The target was the regulatory protein RecX.

Target sequence: MEREAEVREQAIRLLARREHSVRELAFKLTRRGVPEELADAVIARLAQEGLQSDARYAESWVRHRVEQGYGPLRIRAELRERGVADAVAGPALAEVERQIDWADLARQVWARRFGTAPADLRERARQQRYLERRGFAAGHIRQVMSAAAQPD

Starting minibinder sequence: GFEEVDRRTDELLAGLDRAIAETDSPEDREQFQRLRDLARRAKALGHFRASPKFLASFIEYFIEIRNQ

A model of the two together, with the target as the first chain:
Amino acid sequence: MEREAEVREQAIRLLARREHSVRELAFKLTRRGVPEELADAVIARLAQEGLQSDARYAESWVRHRVEQGYGPLRIRAELRERGVADAVAGPALAEVERQIDWADLARQVWARRFGTAPADLRERARQQRYLERRGFAAGHIRQVMSAAAQPD
Amino acid sequence: GFEEVDRRTDELLAGLDRAIAETDSPEDREQFQRLRDLARRAKALGHFRASPKFLASFIEYFIEIRNQ
């Protein structure tokens, strides 16, 4: 069996289980002993053929992190760290935004973590910082904090 | 020829269509949909004809998902 064909089969087995970025797929192949140049060539061809896609990876990552309660600022930073170009990450976030409201997700995350209006300014700052760490934008956080200050 | 490979490929895709329609798990449905999309591309590019072991890998993963 040809060495390139074996590497191709390994890569496609990984892709069959889930989407992978170029960076992640290259890492997994080289960790298994595939020379870097061969891994890069195989991945480039799979991307050309549409079997690998950073765009589909990014959309999958966004959906997964939204389910975990993370906001758009953090998710975009994570995609960048994972080697997904901003030109790819932006449209992936935009696609998911058609199906969700970030402020509403922030409110749900707030309700699960805190559920109680802040009693003082120190507590308000703590709750706000938690939502900031989760990656929600200032506008989302302001909407959540404003709603939390208003009783039923 | 390729008649057996093509038949098994079509059976895989039909099985994936049924699994997508029948599963109550959104997580499983998404995984079945991804596998179907990849299988459609592999079929169109002739990869299953070039490597029947590759087709067998897809069938194995389909069964694995269903057994969850």

Every structure and outcome here reflects a computed prediction of the interface rather than a laboratory measurement.

## Design 1: Arg41Gln

Arg41Gln, in the binder's second helix, was predicted to be deleterious relative to the starting design, which remained the incumbent. Arg41 had rested against target Gly50, close to the like charge of target Arg56. Glutamine removed that potential repulsion, yet the binder could no longer be placed reliably. Arginine's long side chain may have contributed more than its charge cost.

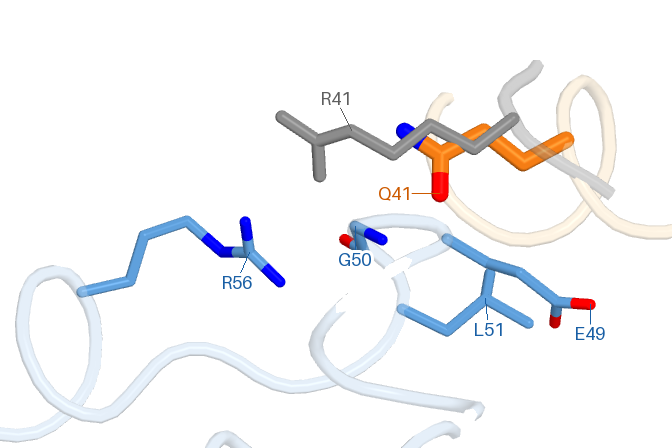
Arg41Gln near target Gly50 and Arg56, with the old side chain in gray, the new one in orange and target residues in blue. Here and below, any dashes link polar atoms that lie close in one sampled model; the description keeps to bonds found in a majority of the models.

## Design 2: Arg34Pro

Arg34Pro, also in helix 2, underperformed in silico and was dropped. Arg34 had hydrogen-bonded to the backbone of target Leu15, Ala16 and Arg17 while lying against Arg17, Arg18 and Glu19. With proline, the binding mode became uncertain. Proline cannot donate those hydrogen bonds and tends to disrupt helices, and either could account for the result.

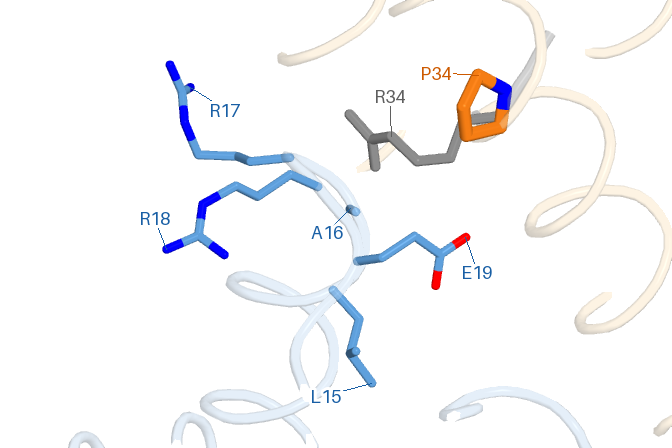
Arg34Pro, overlaid on the earlier design's pose, beside target residues Leu15 to Glu19.

## Design 3: Arg34His and His47Asp

Together, Arg34His and His47Asp were predicted to be strongly beneficial, and this design became the incumbent. Binder His34 kept a hydrogen bond to the backbone of target Leu15 and stayed against the target's loop residues Arg18 and Glu19. Next door, binder Leu35 gained contact with target Ala16.

In the binder's loop, His47 had hydrogen-bonded to target Arg8 and Glu49. Asp47 instead formed a salt bridge with that arginine, a natural pairing of opposite charges. Because the substitutions arrived together, neither could take the credit alone.

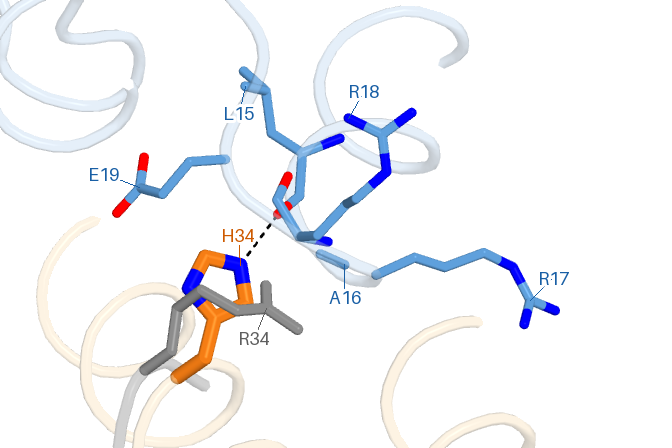
Arg34His beside target residues Leu15 to Glu19.

## Design 4: Glu30Ser

Glu30Ser outperformed the incumbent in silico and was carried forward. Neither side chain at this helix 2 position made lasting contact with the target, although binder Leu38 now reached target Ile12. The effect may have been indirect, as the contacts offered no clear explanation.

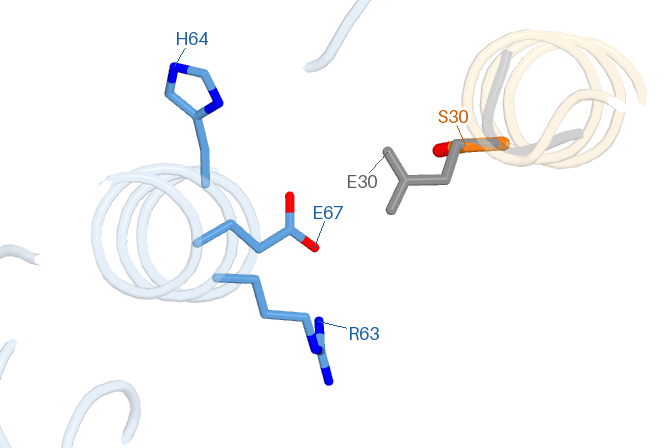
Glu30Ser, shown with target Arg63, His64 and Glu67.

## Design 5: His34Trp and Tyr61Glu

Combining His34Trp with Tyr61Glu was predicted to destabilize the complex severely, so the incumbent stayed. Binder His34 had bonded to the target's Leu15 backbone and touched its Ala16, Arg18 and Glu19, while Tyr61, in binder helix 3, had covered target Ala16 and Arg17. The variant had no dependable placement on the target. Tryptophan may have been too bulky, or glutamate a poor substitute for an aromatic surface, but the two effects could not be separated.

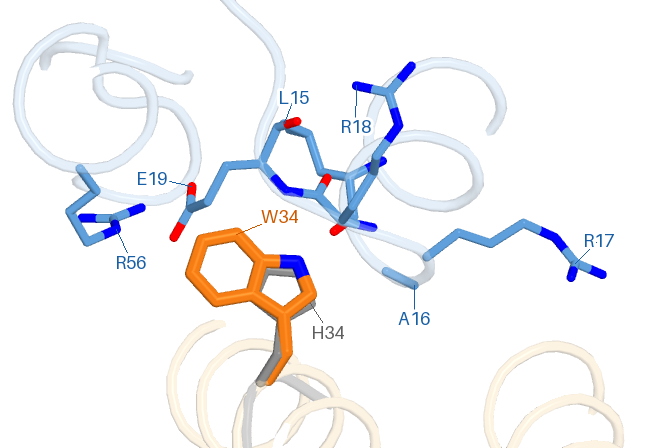
His34Trp, overlaid on the earlier design's pose, with target residues Leu15 to Glu19 and Arg56.

## Design 6: Phe54Leu

Phe54Leu, in helix 3, was predicted to stabilize the complex and joined the incumbent. Leucine met the same target helix residues as phenylalanine: Glu9, Ile12 and Arg13. Elsewhere, binder Asp47 gained contact with target Ile12 as binder Leu38 lost it, and binder His34 no longer touched target Ala16. A smaller, still hydrophobic side chain plausibly let the surfaces settle together more comfortably.

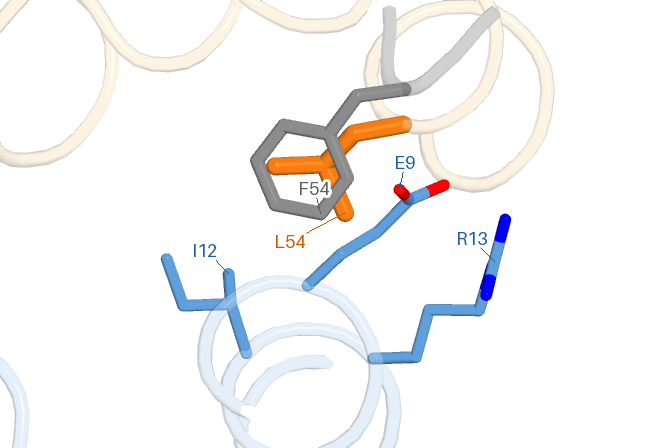
Phe54Leu against target Glu9, Ile12 and Arg13.

## Design 7: Arg41Glu and Leu45Phe

The helix 2 pair Arg41Glu and Leu45Phe underperformed in silico and was not kept. Binder Arg41 had touched target Gly50 and Leu51, whereas glutamate reached only Leu51. Binder Leu45 had touched target Glu49 and Leu51, whereas phenylalanine reached only Glu49. Thinner packing along this target loop may explain the decline. As in design 1, removing the positive charge near target Arg56 brought no net gain.

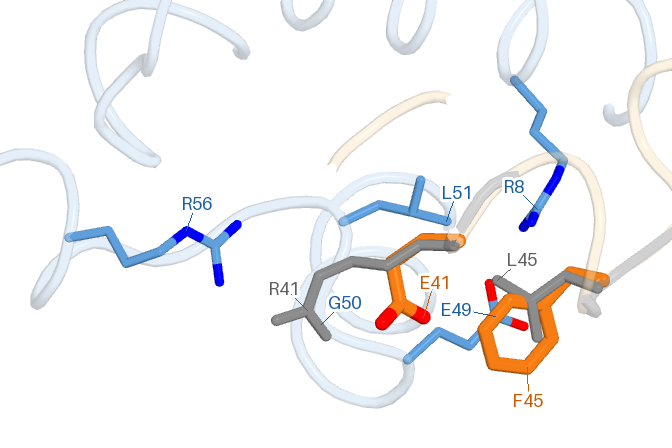
Arg41Glu and Leu45Phe near target Glu49, Gly50, Leu51 and Arg56.

## Design 8: Ser57Trp

Ser57Trp, in helix 3, was predicted to be neutral, leaving the incumbent in place. Serine had both touched and hydrogen-bonded to target Arg13. Tryptophan gave up the bond but spread onto target Ala16, which binder His34 also regained. Meanwhile, binder Tyr61 lost its contact with that alanine and its bond to the target's Arg17 backbone, and binder Glu64 lost its salt bridge to the same arginine. Gains and losses seemed to cancel.

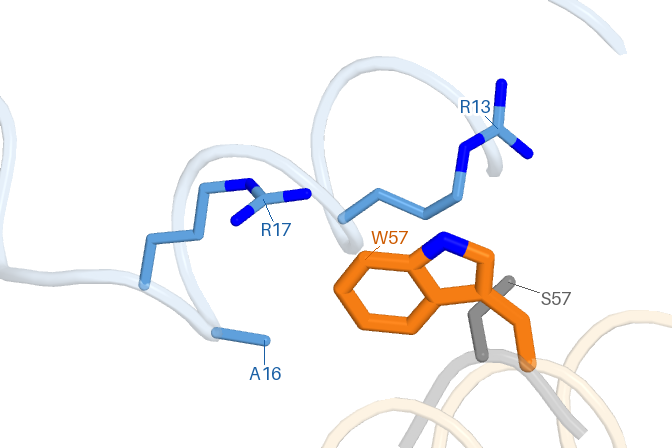
Ser57Trp beside target Arg13, Ala16 and Arg17.

## Design 9: Asp47Val

Asp47Val performed about as well as the incumbent in silico and was not adopted. Aspartate had paired with target Arg8 and leaned on Ile12, while valine only grazed those residues and target Leu51. Among other shifts, binder Ser51 gained packing against target Glu9, and binder Arg41 traded target Leu51 for Arg56. The salt bridge was apparently dispensable in this setting.

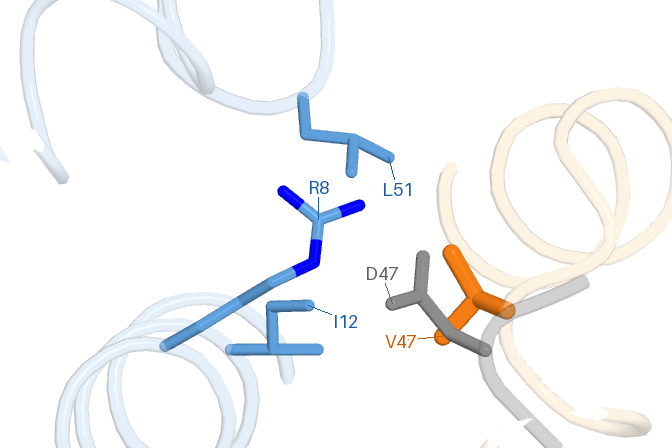
Asp47Val near target Arg8, Ile12 and Leu51.

## Design 10: Tyr61Arg

The prediction for Tyr61Arg was neutral, so tyrosine stayed. Arginine preserved the packing and backbone hydrogen bond with target Arg17, but lost target Ala16 and brought two positive charges close together. Its long side chain and hydrogen bond donors may have covered enough of tyrosine's role.

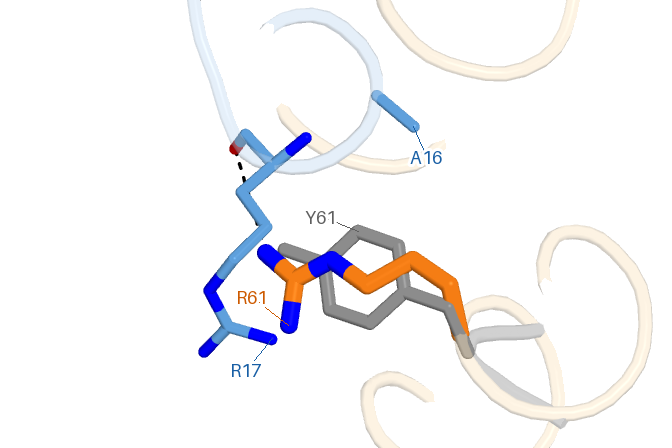
Tyr61Arg beside target Ala16 and Arg17.

## Design 11: Leu54Tyr

Leu54Tyr was predicted to be strongly deleterious and was discarded. Tyrosine still touched target Glu9 and Ile12 but met Arg8 in place of Arg13, and binder Asp47 lost contact with target Ile12. Together with design 6, this suggested a site with limited room, where leucine fitted best, phenylalanine less well and the longer, more polar tyrosine poorly.

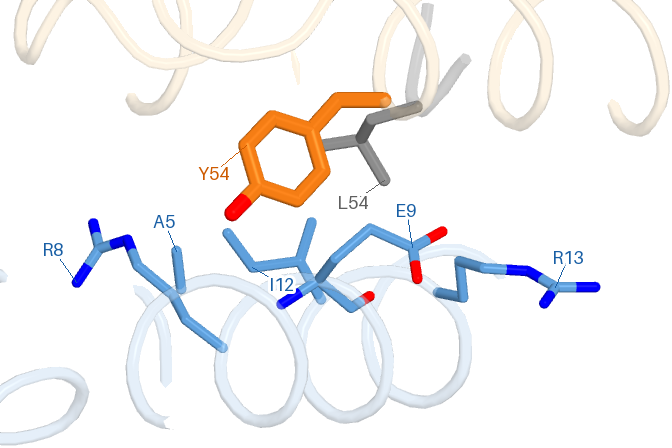
Leu54Tyr among target Arg8, Glu9, Ile12 and Arg13.

## Design 12: Leu54Phe and Tyr61Leu

Leu54Phe with Tyr61Leu underperformed by a wide margin in silico, and neither was retained. Both positions kept their packing partners, but binder Leu61 lacked tyrosine's hydrogen bond to the target's Arg17 backbone. Binder Leu35 and Asp47 also lost contact with target Ala16 and Ile12, respectively. Restoring phenylalanine undid a beneficial substitution and probably contributed, though the share due to Tyr61Leu remained unknown.

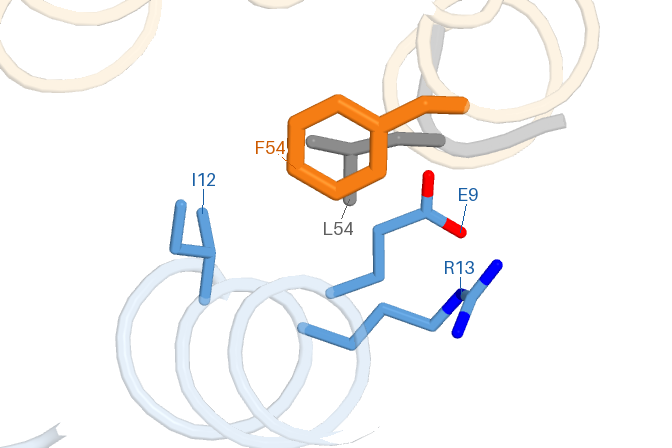
Leu54Phe against target Glu9, Ile12 and Arg13.

## Design 13: Asp47Thr

Asp47Thr made little predicted difference, and the incumbent stood. Threonine gave up the salt bridge and merely brushed target Arg8, Ile12 and Leu51. Packing against target Glu9 passed from binder Leu54 to Ser51, and binder Tyr61 lost its backbone hydrogen bond. Like valine, this small uncharged residue seemed acceptable in the loop.

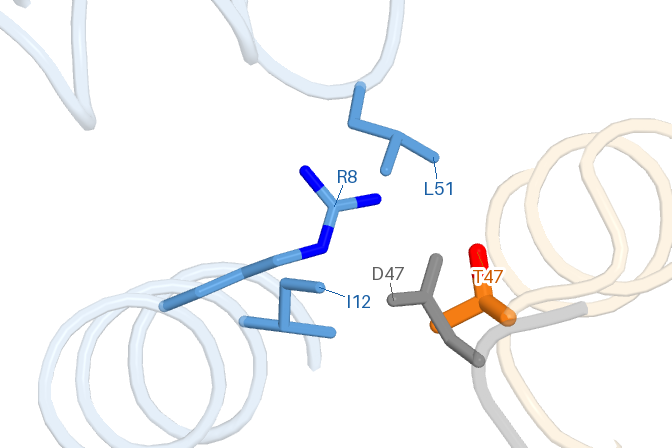
Asp47Thr near target Arg8, Ile12 and Leu51.

## Design 14: Tyr61Trp

Tyr61Trp was predicted to be neutral and was not carried forward. The larger ring stayed against target Arg17 but lost the bond to its backbone and the contact with target Ala16. Neither interaction appeared essential.

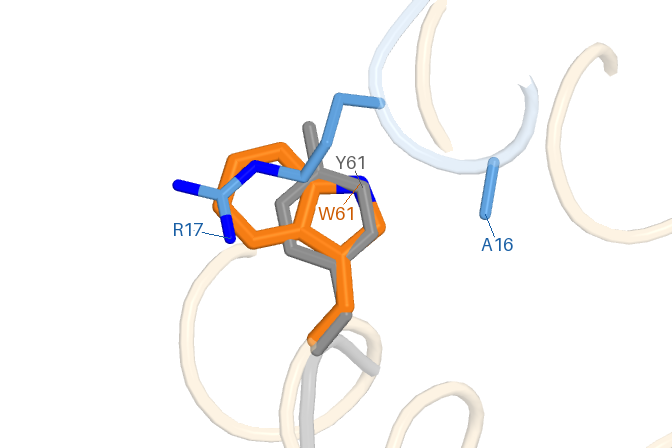
Tyr61Trp beside target Ala16 and Arg17.

## Design 15: Phe58Met and Tyr61Phe

The helix 3 substitutions Phe58Met and Tyr61Phe roughly matched the incumbent in silico without replacing it. Binder Phe58 had spanned target Ile12 and Ala16, while methionine reached only the alanine. Binder Phe61 kept tyrosine's packing but had no hydroxyl for the hydrogen bond, and binder His34 replaced Leu35 against target Ala16. Both new side chains were hydrophobic, which may have kept this patch adequately covered.

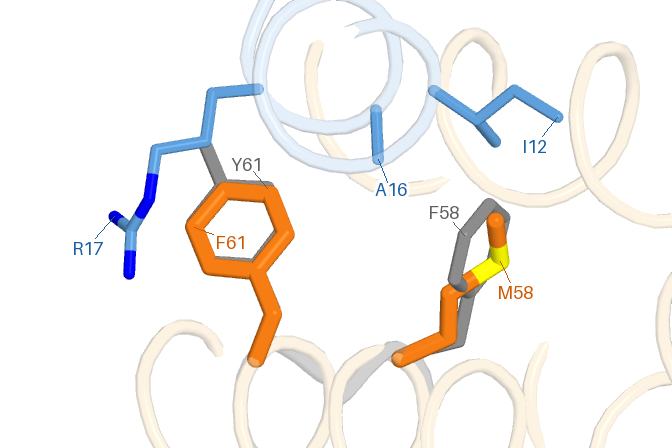
Phe58Met and Tyr61Phe along target Ile12, Ala16 and Arg17.

## Design 16: Leu45Ala and Glu64Ser

Leu45Ala and Glu64Ser were jointly predicted to be neutral, so the incumbent held. Binder Leu45 had rested on target Glu49 and Leu51, whereas alanine only skimmed target Arg8 and Glu49. In binder helix 3, Ser64 lost the salt bridge to target Arg17 and found no stable partner. Binder Ser57 also lost packing and Tyr61 its hydrogen bond. A new bond from binder Arg41 to the target's Gly50 backbone may have compensated, or the lost contacts may have mattered little.

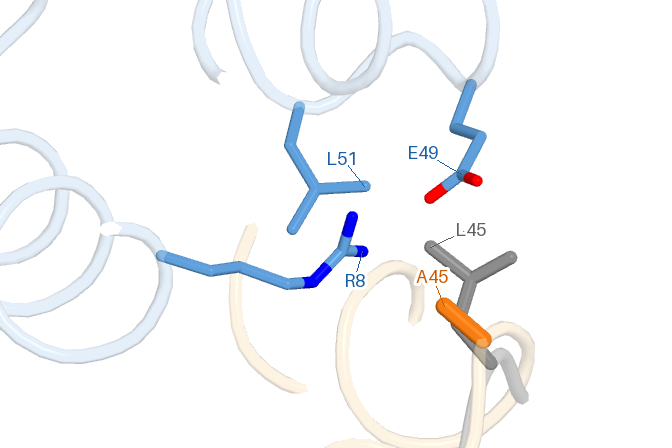
Leu45Ala near target Arg8, Glu49 and Leu51.

## Design 17: Ala42Leu and Asp47Val

Pairing Ala42Leu with Asp47Val left predicted stability about the same, and neither was kept. In binder helix 2, Ala42 had scarcely reached target Leu51, while leucine settled against both it and target Ile12. Binder Val47 again lacked the salt bridge, and binder Leu54, Ser57 and Tyr61 each gave up some contact. Since Asp47Val alone was neutral, the added hydrophobic packing seemed to bring no net benefit.

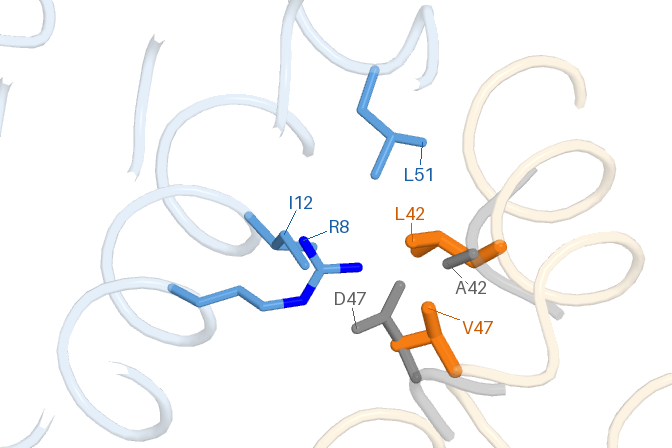
Ala42Leu and Asp47Val near target Arg8, Ile12 and Leu51.

## Design 18: His34Asp

His34Asp was predicted to destabilize the complex greatly and was rejected. Histidine had bonded to the target's Leu15 backbone and lain against its Arg18 and Glu19, but aspartate made no persistent contact. A short carboxylate cannot donate a hydrogen bond to a backbone carbonyl, and target Glu19 may also have repelled it.

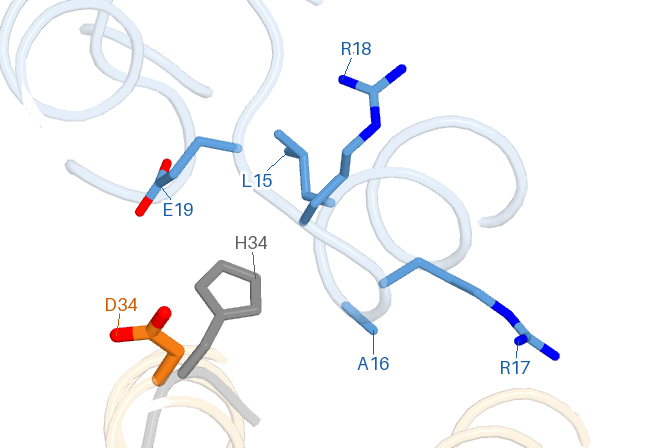
His34Asp beside target residues Leu15 to Glu19.

## Design 19: Asp47Leu

Asp47Leu came out neutral in silico, and the incumbent remained. Leucine exchanged the salt bridge and packing of aspartate for glancing contact with target Arg8, Ile12 and Leu51. Like valine and threonine, it pointed to a tolerant loop position.

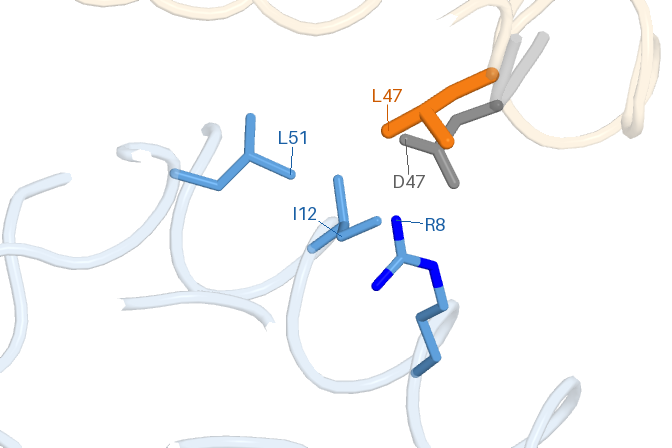
Asp47Leu near target Arg8, Ile12 and Leu51.

## What the predictions favor

The best overall was design 6, which carried Glu30Ser, Arg34His, His47Asp and Phe54Leu. It far outperformed the starting design in silico, and its interface was predicted with confidence.

Final sequence: GFEEVDRRTDELLAGLDRAIAETDSPEDRSQFQHLRDLARRAKALGDFRASPKLLASFIEYFIEIRNQ

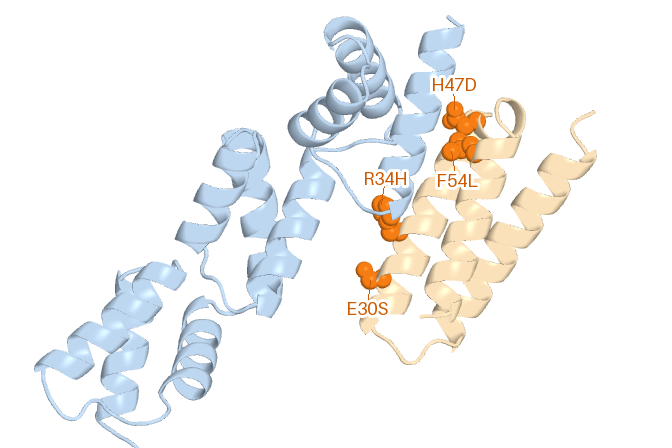
The final complex, with the target in pale blue, the binder in pale orange and the side chains that differ from the start as orange spheres.

The predictions favor a binder that covers the target's hydrophobic Ile12, Leu15, Ala16 and Leu51, here using Leu35, Leu38, Leu54 and Phe58. The most sensitive binder positions were 34 and 54. Position 34 appears to need a hydrogen bond donor that fits against the end of the target helix, with histidine in the best design. Position 54 prefers leucine to the aromatic rings tried. Binder Arg41 is worth keeping against the target's Gly50 and Leu51 despite the nearby positive charge, and serine is favored over glutamate at binder position 30 for reasons the contacts left unclear.

Other binder positions allowed more freedom. Position 47 accepted valine, threonine or leucine in place of its salt bridge, position 61 accepted arginine or other aromatics, and the changes tried at 42, 57, 58 and 64 occurred in neutral designs. The predictions argue against proline or aspartate at 34, glutamine at 41, and phenylalanine or especially tyrosine at 54. They also disfavor His34Trp with Tyr61Glu, Arg41Glu with Leu45Phe, and Leu54Phe with Tyr61Leu, each judged as a pair.